The target was the carboxypeptidase activation peptide domain-containing protein from Drosophila.

Target sequence: MRFVFVIILLTVQYTASIPNGFQKPTRYDNFPVYKVYITNPEQRNIINSLLNNTNMYNLWHNGQREMHIMVNPKELQNFKRIVKQEGWLIELLIPNVQAYVVV

Starting nanobody, numbered sequentially along the chain: QVQLVESGGGLVQAGGSLRLSCTASGYVEDFSRMAWYRQAPGKERELVAAIVRSGRINYADSVKGRFTISRDNTKNTVSLQMDSLKPEDTAVYYCNAQYIDLDEVRFDFFWGQGTQVTVSS

The two are predicted to dock like this:
Amino acid sequence: MRFVFVIILLTVQYTASIPNGFQKPTRYDNFPVYKVYITNPEQRNIINSLLNNTNMYNLWHNGQREMHIMVNPKELQNFKRIVKQEGWLIELLIPNVQAYVVV
Amino acid sequence: QVQLVESGGGLVQAGGSLRLSCTASGYVEDFSRMAWYRQAPGKERELVAAIVRSGRINYADSVKGRFTISRDNTKNTVSLQMDSLKPEDTAVYYCNAQYIDLDEVRFDFFWGQGTQVTVSS
Repeated sequence: MRFVFVIILLTVQYTASIPNGFQKPTRYDNFPVYKVYITNPEQRNIINSLLNNTNMYNLWHNGQREMHIMVNPKELQNFKRIVKQEGWLIELLIPNVQAYVVV
Repeated sequence: QVQLVESGGGLVQAGGSLRLSCTASGYVEDFSRMAWYRQAPGKERELVAAIVRSGRINYADSVKGRFTISRDNTKNTVSLQMDSLKPEDTAVYYCNAQYIDLDEVRFDFFWGQGTQVTVSS
């Protein structure tokens, strides 16, 4: 039940964002989504700087106390380095976005 | 097993100084964050100062300009220089360290036993 509950909650939090009338699919093989707990304004400044690189980072949720960020696997090692260097608290919400998207 | 060992607490007159030190022992990991917290009688524990691996520092407003946190990553030691002490700084001070296993996205938090700081008026 706990695993099913977590999966259902994650999928309900996000709405489909496929553009109206656009037919070419976008693949997200091995793209994880992380929840990042926000504890101070400097942390948000760093995350906003990362989000400028839209090929590598995509914002899925922007809350006061947490942000959800999809990270391109090519950037994942650098993201993890930043998390450790800055002491961020994170959770893995979705291990592979493509596994939960019907093509 | 990681153990945090604190030292440097004691009794001091208002306006005085103390230096707290905390060293990790046992199996030593690269901590992502080290911090000092304090708890006065009848109050909730509060953050005093924190320092992360990048060197970025955060202080509670009540201690800015009086306290200085520093960290020696080669020895897994964090220190708190406390100057211009006030009676309201009287509390048990706790060392805290954060470890992250990024492969499993798992966090461990370690706490020292606490050291008493008493500032007399």

All structures and binding changes here were computational predictions, and none was confirmed by measurement.

## Design 1: position 98

Per the model, changing the binder's glutamine 98 to asparagine probably impaired recognition of the target severely. In the starting design, this CDR3 residue hydrogen-bonded to the backbone of Gly87, in a target loop. The variant could not be placed on the target with confidence. Asparagine keeps the amide but is a carbon shorter, so reach may have mattered.

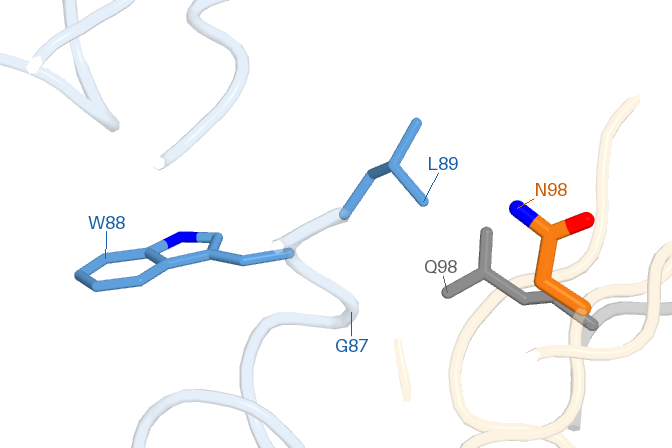
Glutamine 98 to asparagine near target Gly87, Trp88 and Leu89, with the old side chain gray, the new one orange and target residues blue. The close-ups each come from a single predicted structure, whose polar contacts are dashed; the description keeps to bonds found in a majority of the models.

## Design 2: position 32

The predicted effect of changing serine 32 to tryptophan was to weaken binding greatly. This CDR1 serine rested against Lys84 on a target helix, and no reliable complex emerged once it was replaced. A spot that suited so small a residue may have had no room for an indole ring.

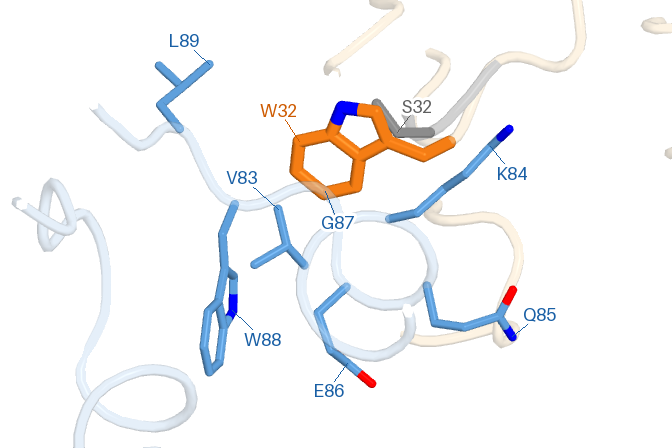
Serine 32 to tryptophan, laid onto the earlier design's pose, beside target residues Val83 through Leu89.

## Design 3: positions 102 and 107

With leucine 102 changed to phenylalanine and phenylalanine 107 to valine, the complex was expected to be far less stable. In CDR3, Leu102 had lain against the target's helical Lys80, Val83 and Lys84, while Phe107 covered target Trp88, Leu89 and Ile90. The variant's binding position was uncertain. Crowding at 102 or lost surface at 107 could have been responsible, but the paired replacements could not be judged separately.

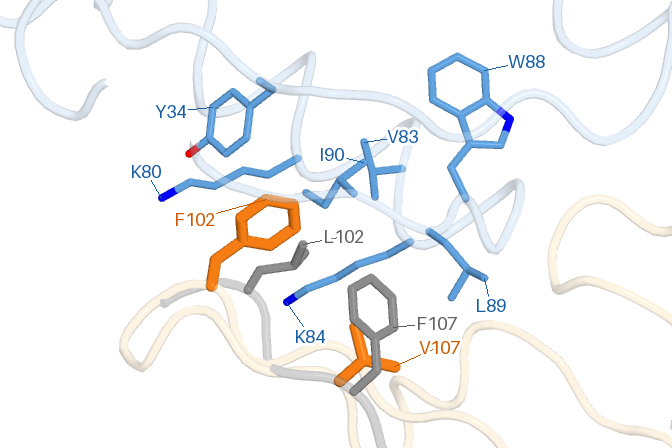
Leucine 102 to phenylalanine and phenylalanine 107 to valine, with target Tyr34, Lys80, Val83, Lys84 and Trp88 through Ile90.

## Design 4: position 109

According to the model, changing phenylalanine 109 to isoleucine probably did great harm to recognition. The CDR3 ring had leaned on Leu89 in a target strand, and the variant found no convincing binding arrangement. Isoleucine is also hydrophobic, which suggested that the size or flat face of the ring mattered.

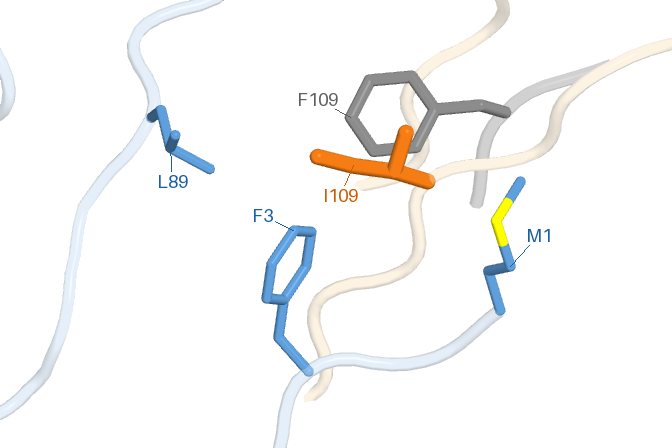
Phenylalanine 109 to isoleucine, with target Met1, Phe3 and Leu89.

## Design 5: position 53

What changing arginine 53 to valine did to predicted binding was weaken it sharply. This CDR2 arginine lay along target Lys84 and Gln85, hydrogen-bonding to Gln85 through both backbone and side chain. No trustworthy complex was obtained with valine, which retains the backbone groups but presumably could not supply the long, polar side chain.

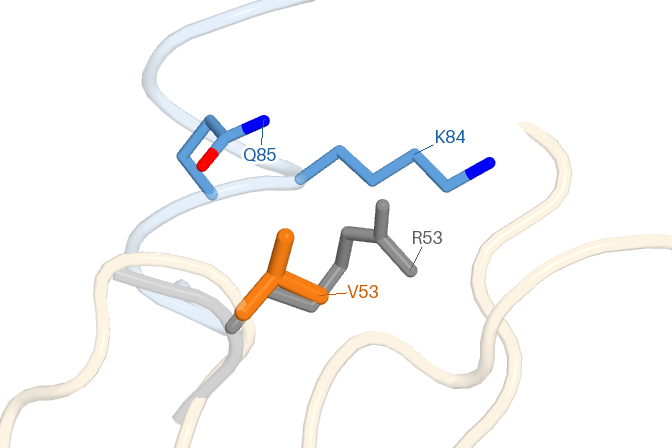
Arginine 53 to valine, with target Lys84 and Gln85.

## Design 6: positions 54 and 102

Once the binder acquired both serine 54 to proline and leucine 102 to phenylalanine, the modelled complex was much less stable. Ser54 in CDR2 had touched target Gln85, paired with its backbone and hydrogen-bonded to target Glu86. Leu102 had fitted against the same helix. The variant could not be positioned reliably. Proline lacks both a hydroxyl and a backbone NH, a plausible liability here, but with Phe102 also present neither replacement could be singled out.

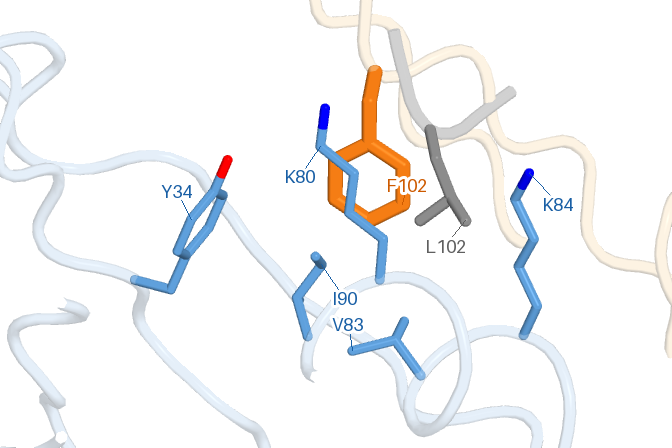
Leucine 102 to phenylalanine, with target Tyr34, Lys80, Val83, Lys84 and Ile90.

## Design 7: position 109

Per the model, changing phenylalanine 109 to leucine probably impaired recognition heavily. As with isoleucine, giving up the ring that met target Leu89 left no dependable picture of the complex. Two differently branched aliphatic residues had now fared alike, strengthening the inference that this position needed a broad aromatic surface.

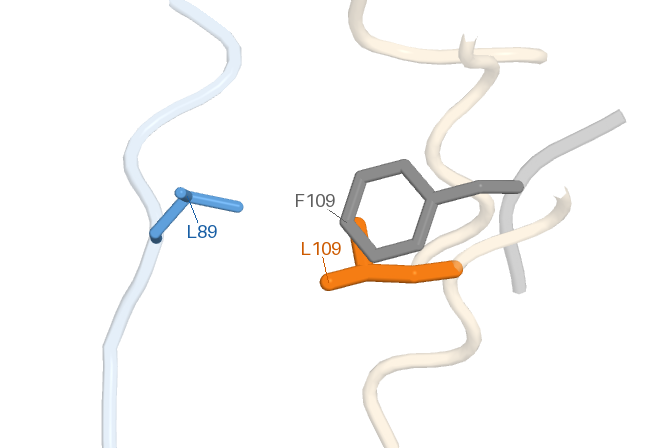
Phenylalanine 109 to leucine, with target Leu89.

## Design 8: position 32

The computed effect of changing serine 32 to aspartate was a large loss of binding. A negative charge beside target Lys84 might have seemed attractive, yet the model settled on no clear placement. Taken with tryptophan, this suggested a tight site that tolerated neither extra bulk nor a partly buried charge.

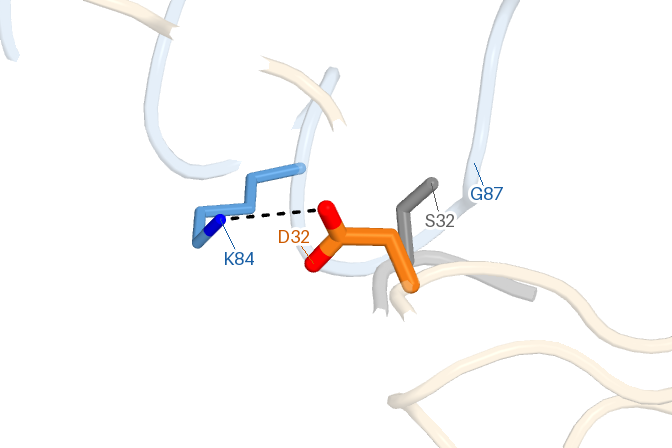
Serine 32 to aspartate, with target Lys84 and Gly87.

## Design 9: position 98

With glutamine 98 changed to isoleucine, the complex was predicted to be far less stable. Isoleucine's side chain cannot make glutamine's hydrogen bond to the target Gly87 backbone, and the variant had no well-defined bound position. Since asparagine had also fared badly, glutamine's length and polar tip together seemed to suit this site in the starting design.

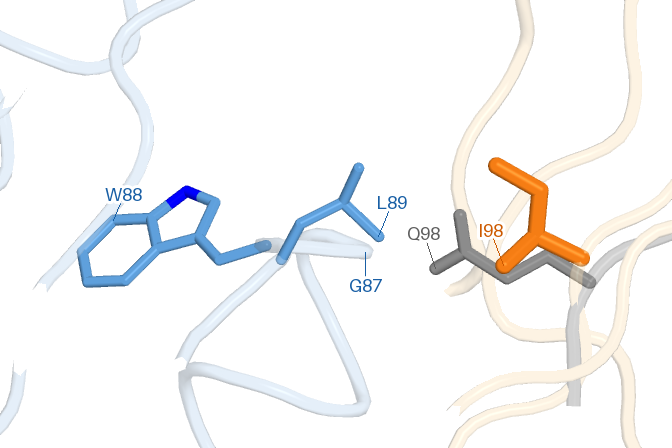
Glutamine 98 to isoleucine, with target Gly87, Trp88 and Leu89.

## Design 10: position 56

In the model, changing arginine 56 to lysine probably damaged recognition severely. The CDR2 arginine had pressed against target Glu42 and formed salt bridges with both Glu42 and Glu86. Lysine kept the charge but yielded no credible complex. Arginine's wide guanidinium group could probably span these carboxylates in a way that a compact amine could not.

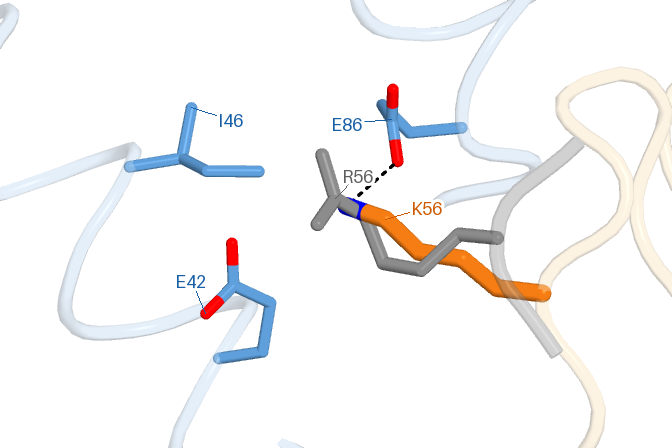
Arginine 56 to lysine, with target Glu42, Ile46 and Glu86.

## Design 11: positions 33 and 52

What changing arginine 33 to lysine and valine 52 to alanine did to predicted binding was strengthen it. Arg33 in CDR1 had made no consistent target contact, whereas Lys33 touched target Gly87 and hydrogen-bonded to its backbone. Ala52 in CDR2 stayed against target Glu86, as valine had. Nearby, the binder's Ser54 gained a hydrogen bond to the Gln85 backbone, and its Arg56 now packed against Glu86.

Slimmer side chains may have let the binder settle closer to the end of the helix, although neither replacement could be credited alone. This design displaced the starting one as the current lead, and both replacements were carried forward.

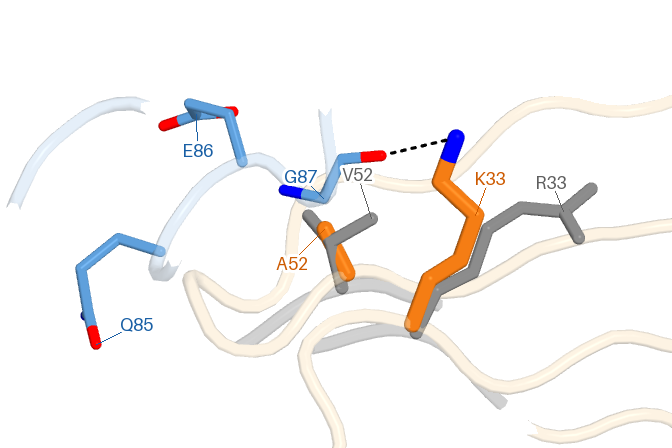
Valine 52 to alanine and arginine 33 to lysine, with target Gln85, Glu86 and Gly87.

## Design 12: position 28

When the current lead acquired valine 28 to isoleucine, the complex was computed to be more stable. Neither residue at this CDR1 position made lasting contact with the target. However, the backbones of the binder's Asp30 and Ile100 both gained hydrogen bonds to target Lys84. The extra carbon may have adjusted how the loops sat, an indirect effect that the contacts could not establish. Ile28 was kept in the current lead.

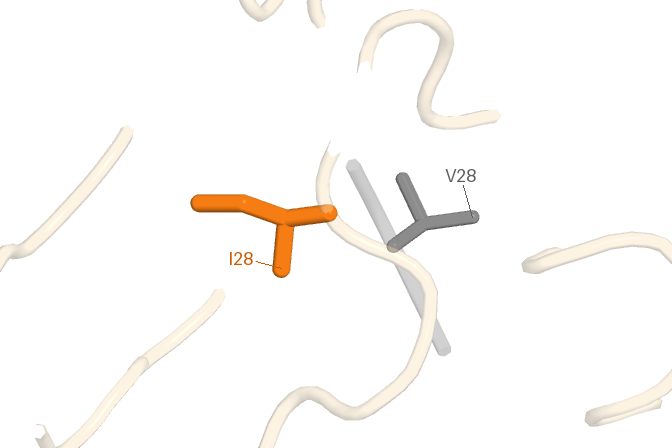
Valine 28 to isoleucine, with no target residue close enough to be drawn.

## Design 13: position 107

Per the model, changing phenylalanine 107 to histidine probably enhanced recognition. Phenylalanine had lain across target Trp88, Leu89 and Ile90. Histidine kept only the packing on Leu89 but added a hydrogen bond to the Ile90 backbone, and the binder's Ile100 came to rest on Ile90. A ring with a polar nitrogen seemed well suited to a strand offering both greasy side chains and accessible backbone.

The hydrogen bond from the binder's Gln98 to target Gly87 disappeared, so that bond was apparently dispensable here, perhaps because Lys33 now held the same residue. This design became the current lead.

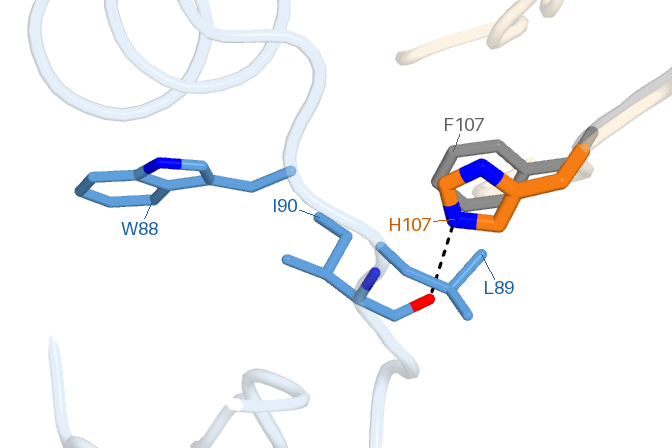
Phenylalanine 107 to histidine, with target Trp88, Leu89 and Ile90.

## Design 14: position 29

The expected effect of changing glutamate 29 to threonine was to leave binding about as it was. Neither side chain at this CDR1 position engaged the target consistently, so removing the charge presumably cost the interface little. The current lead retained Glu29.

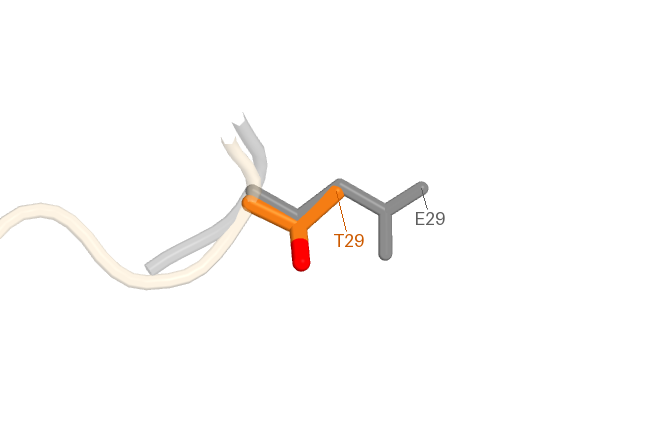
Glutamate 29 to threonine, with no target residue near enough to show.

## Design 15: position 105

With valine 105 changed to isoleucine, the complex was predicted to be about as stable as before. In the current lead, this CDR3 valine met target Ile90, Glu91 and Leu92. Isoleucine kept Ile90 and Glu91 but exchanged Leu92 for Tyr34. The binder's Leu102 also gained a backbone hydrogen bond to target Lys80 while losing touch with Val83. The gains and losses appeared to cancel, and Val105 stayed.

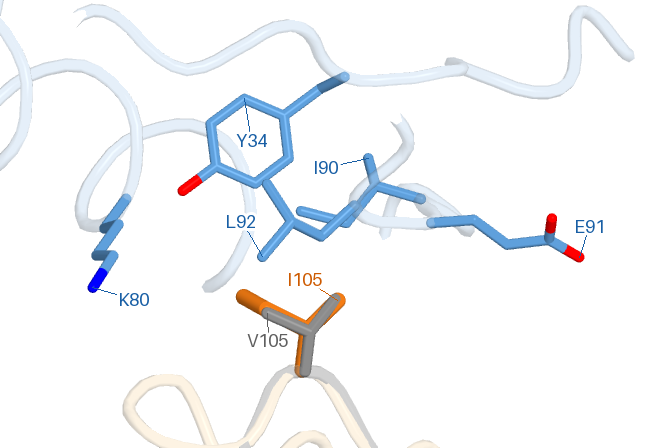
Valine 105 to isoleucine, with target Tyr34, Lys80, Ile90, Glu91 and Leu92.

## Design 16: position 106

According to the model, changing arginine 106 to lysine probably left recognition intact. Although its CDR3 neighbours both touched the target, neither arginine nor lysine did so steadily. The same exchange had been costly at position 56, but here there was no salt bridge with the target to disturb. The replacement was not carried forward.

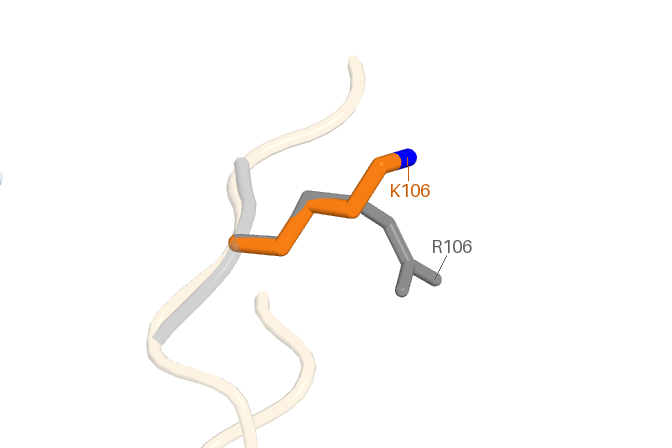
Arginine 106 to lysine, with no target residue within drawing range.

## Design 17: position 30

What changing aspartate 30 to leucine did to computed binding was weaken it greatly. In the current lead, this CDR1 aspartate held target Lys84 through packing, a salt bridge and a backbone hydrogen bond. Leucine made no sustained contact, and the backbone bond from the binder's Ile100 to Lys84 vanished too. The binder's Arg53 now lay against Lys84, bringing like charges together. The carboxylate had probably both anchored the lysine and offset the nearby positive charge. Asp30 was retained.

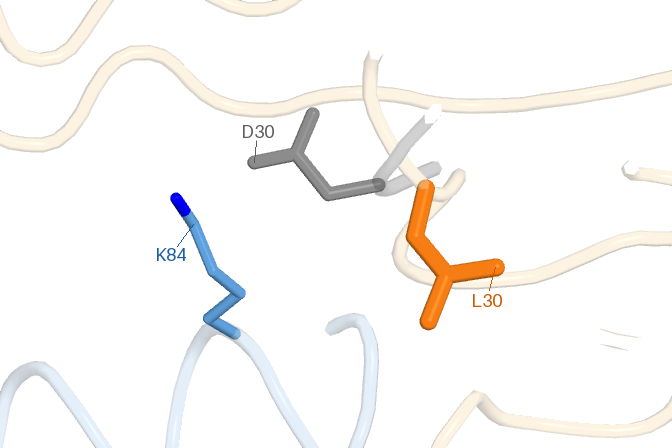
Aspartate 30 to leucine, with target Lys84.

## The final design and the target's preferences

Design 13 was the best overall, carrying valine 28 to isoleucine, arginine 33 to lysine, valine 52 to alanine and phenylalanine 107 to histidine. It was predicted to bind far better than the starting nanobody, with a confidently modelled interface.

Final sequence: QVQLVESGGGLVQAGGSLRLSCTASGYIEDFSKMAWYRQAPGKERELVAAIARSGRINYADSVKGRFTISRDNTKNTVSLQMDSLKPEDTAVYYCNAQYIDLDEVRHDFFWGQGTQVTVSS

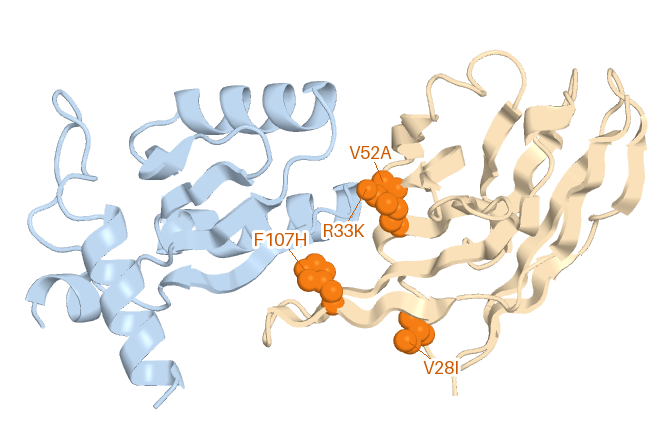
The whole final complex, with the target pale blue, the binder pale orange and side chains that differ from the start as orange spheres.

The predictions favored a binder that followed the target from the end of its Lys80–Glu86 helix, around Gly87 and onto the Leu89–Leu92 strand. At the helix, they favored an acidic residue at binder position 30 and a small, neutral serine at 32, both facing Lys84. Arg53 and Ser54 supplied hydrogen bonds around target Gln85, and position 56 called for arginine to bridge target Glu42 and Glu86. Lys33 and Ala52 were favored as a pair beside target Gly87 and Glu86, and Ile28 seemed to help indirectly. Glutamine remained the preferred residue at 98, even though its hydrogen bond did not persist.

In CDR3, the favored arrangement had Leu102 against the helix, Ile100 against target Ile90 and either valine or isoleucine at 105. A hydrogen-bonding histidine at 107 and an aromatic phenylalanine at 109 both met target Leu89. Binder positions 29 and 106 tolerated the replacements tried.

The predictions argued against leucine at 30, bulk or negative charge at 32, valine at 53, lysine at 56, asparagine or isoleucine at 98, and aliphatic substitutes at 109. Phenylalanine at 102 was disfavored together with either Pro54 or Val107, though none of these was tested alone.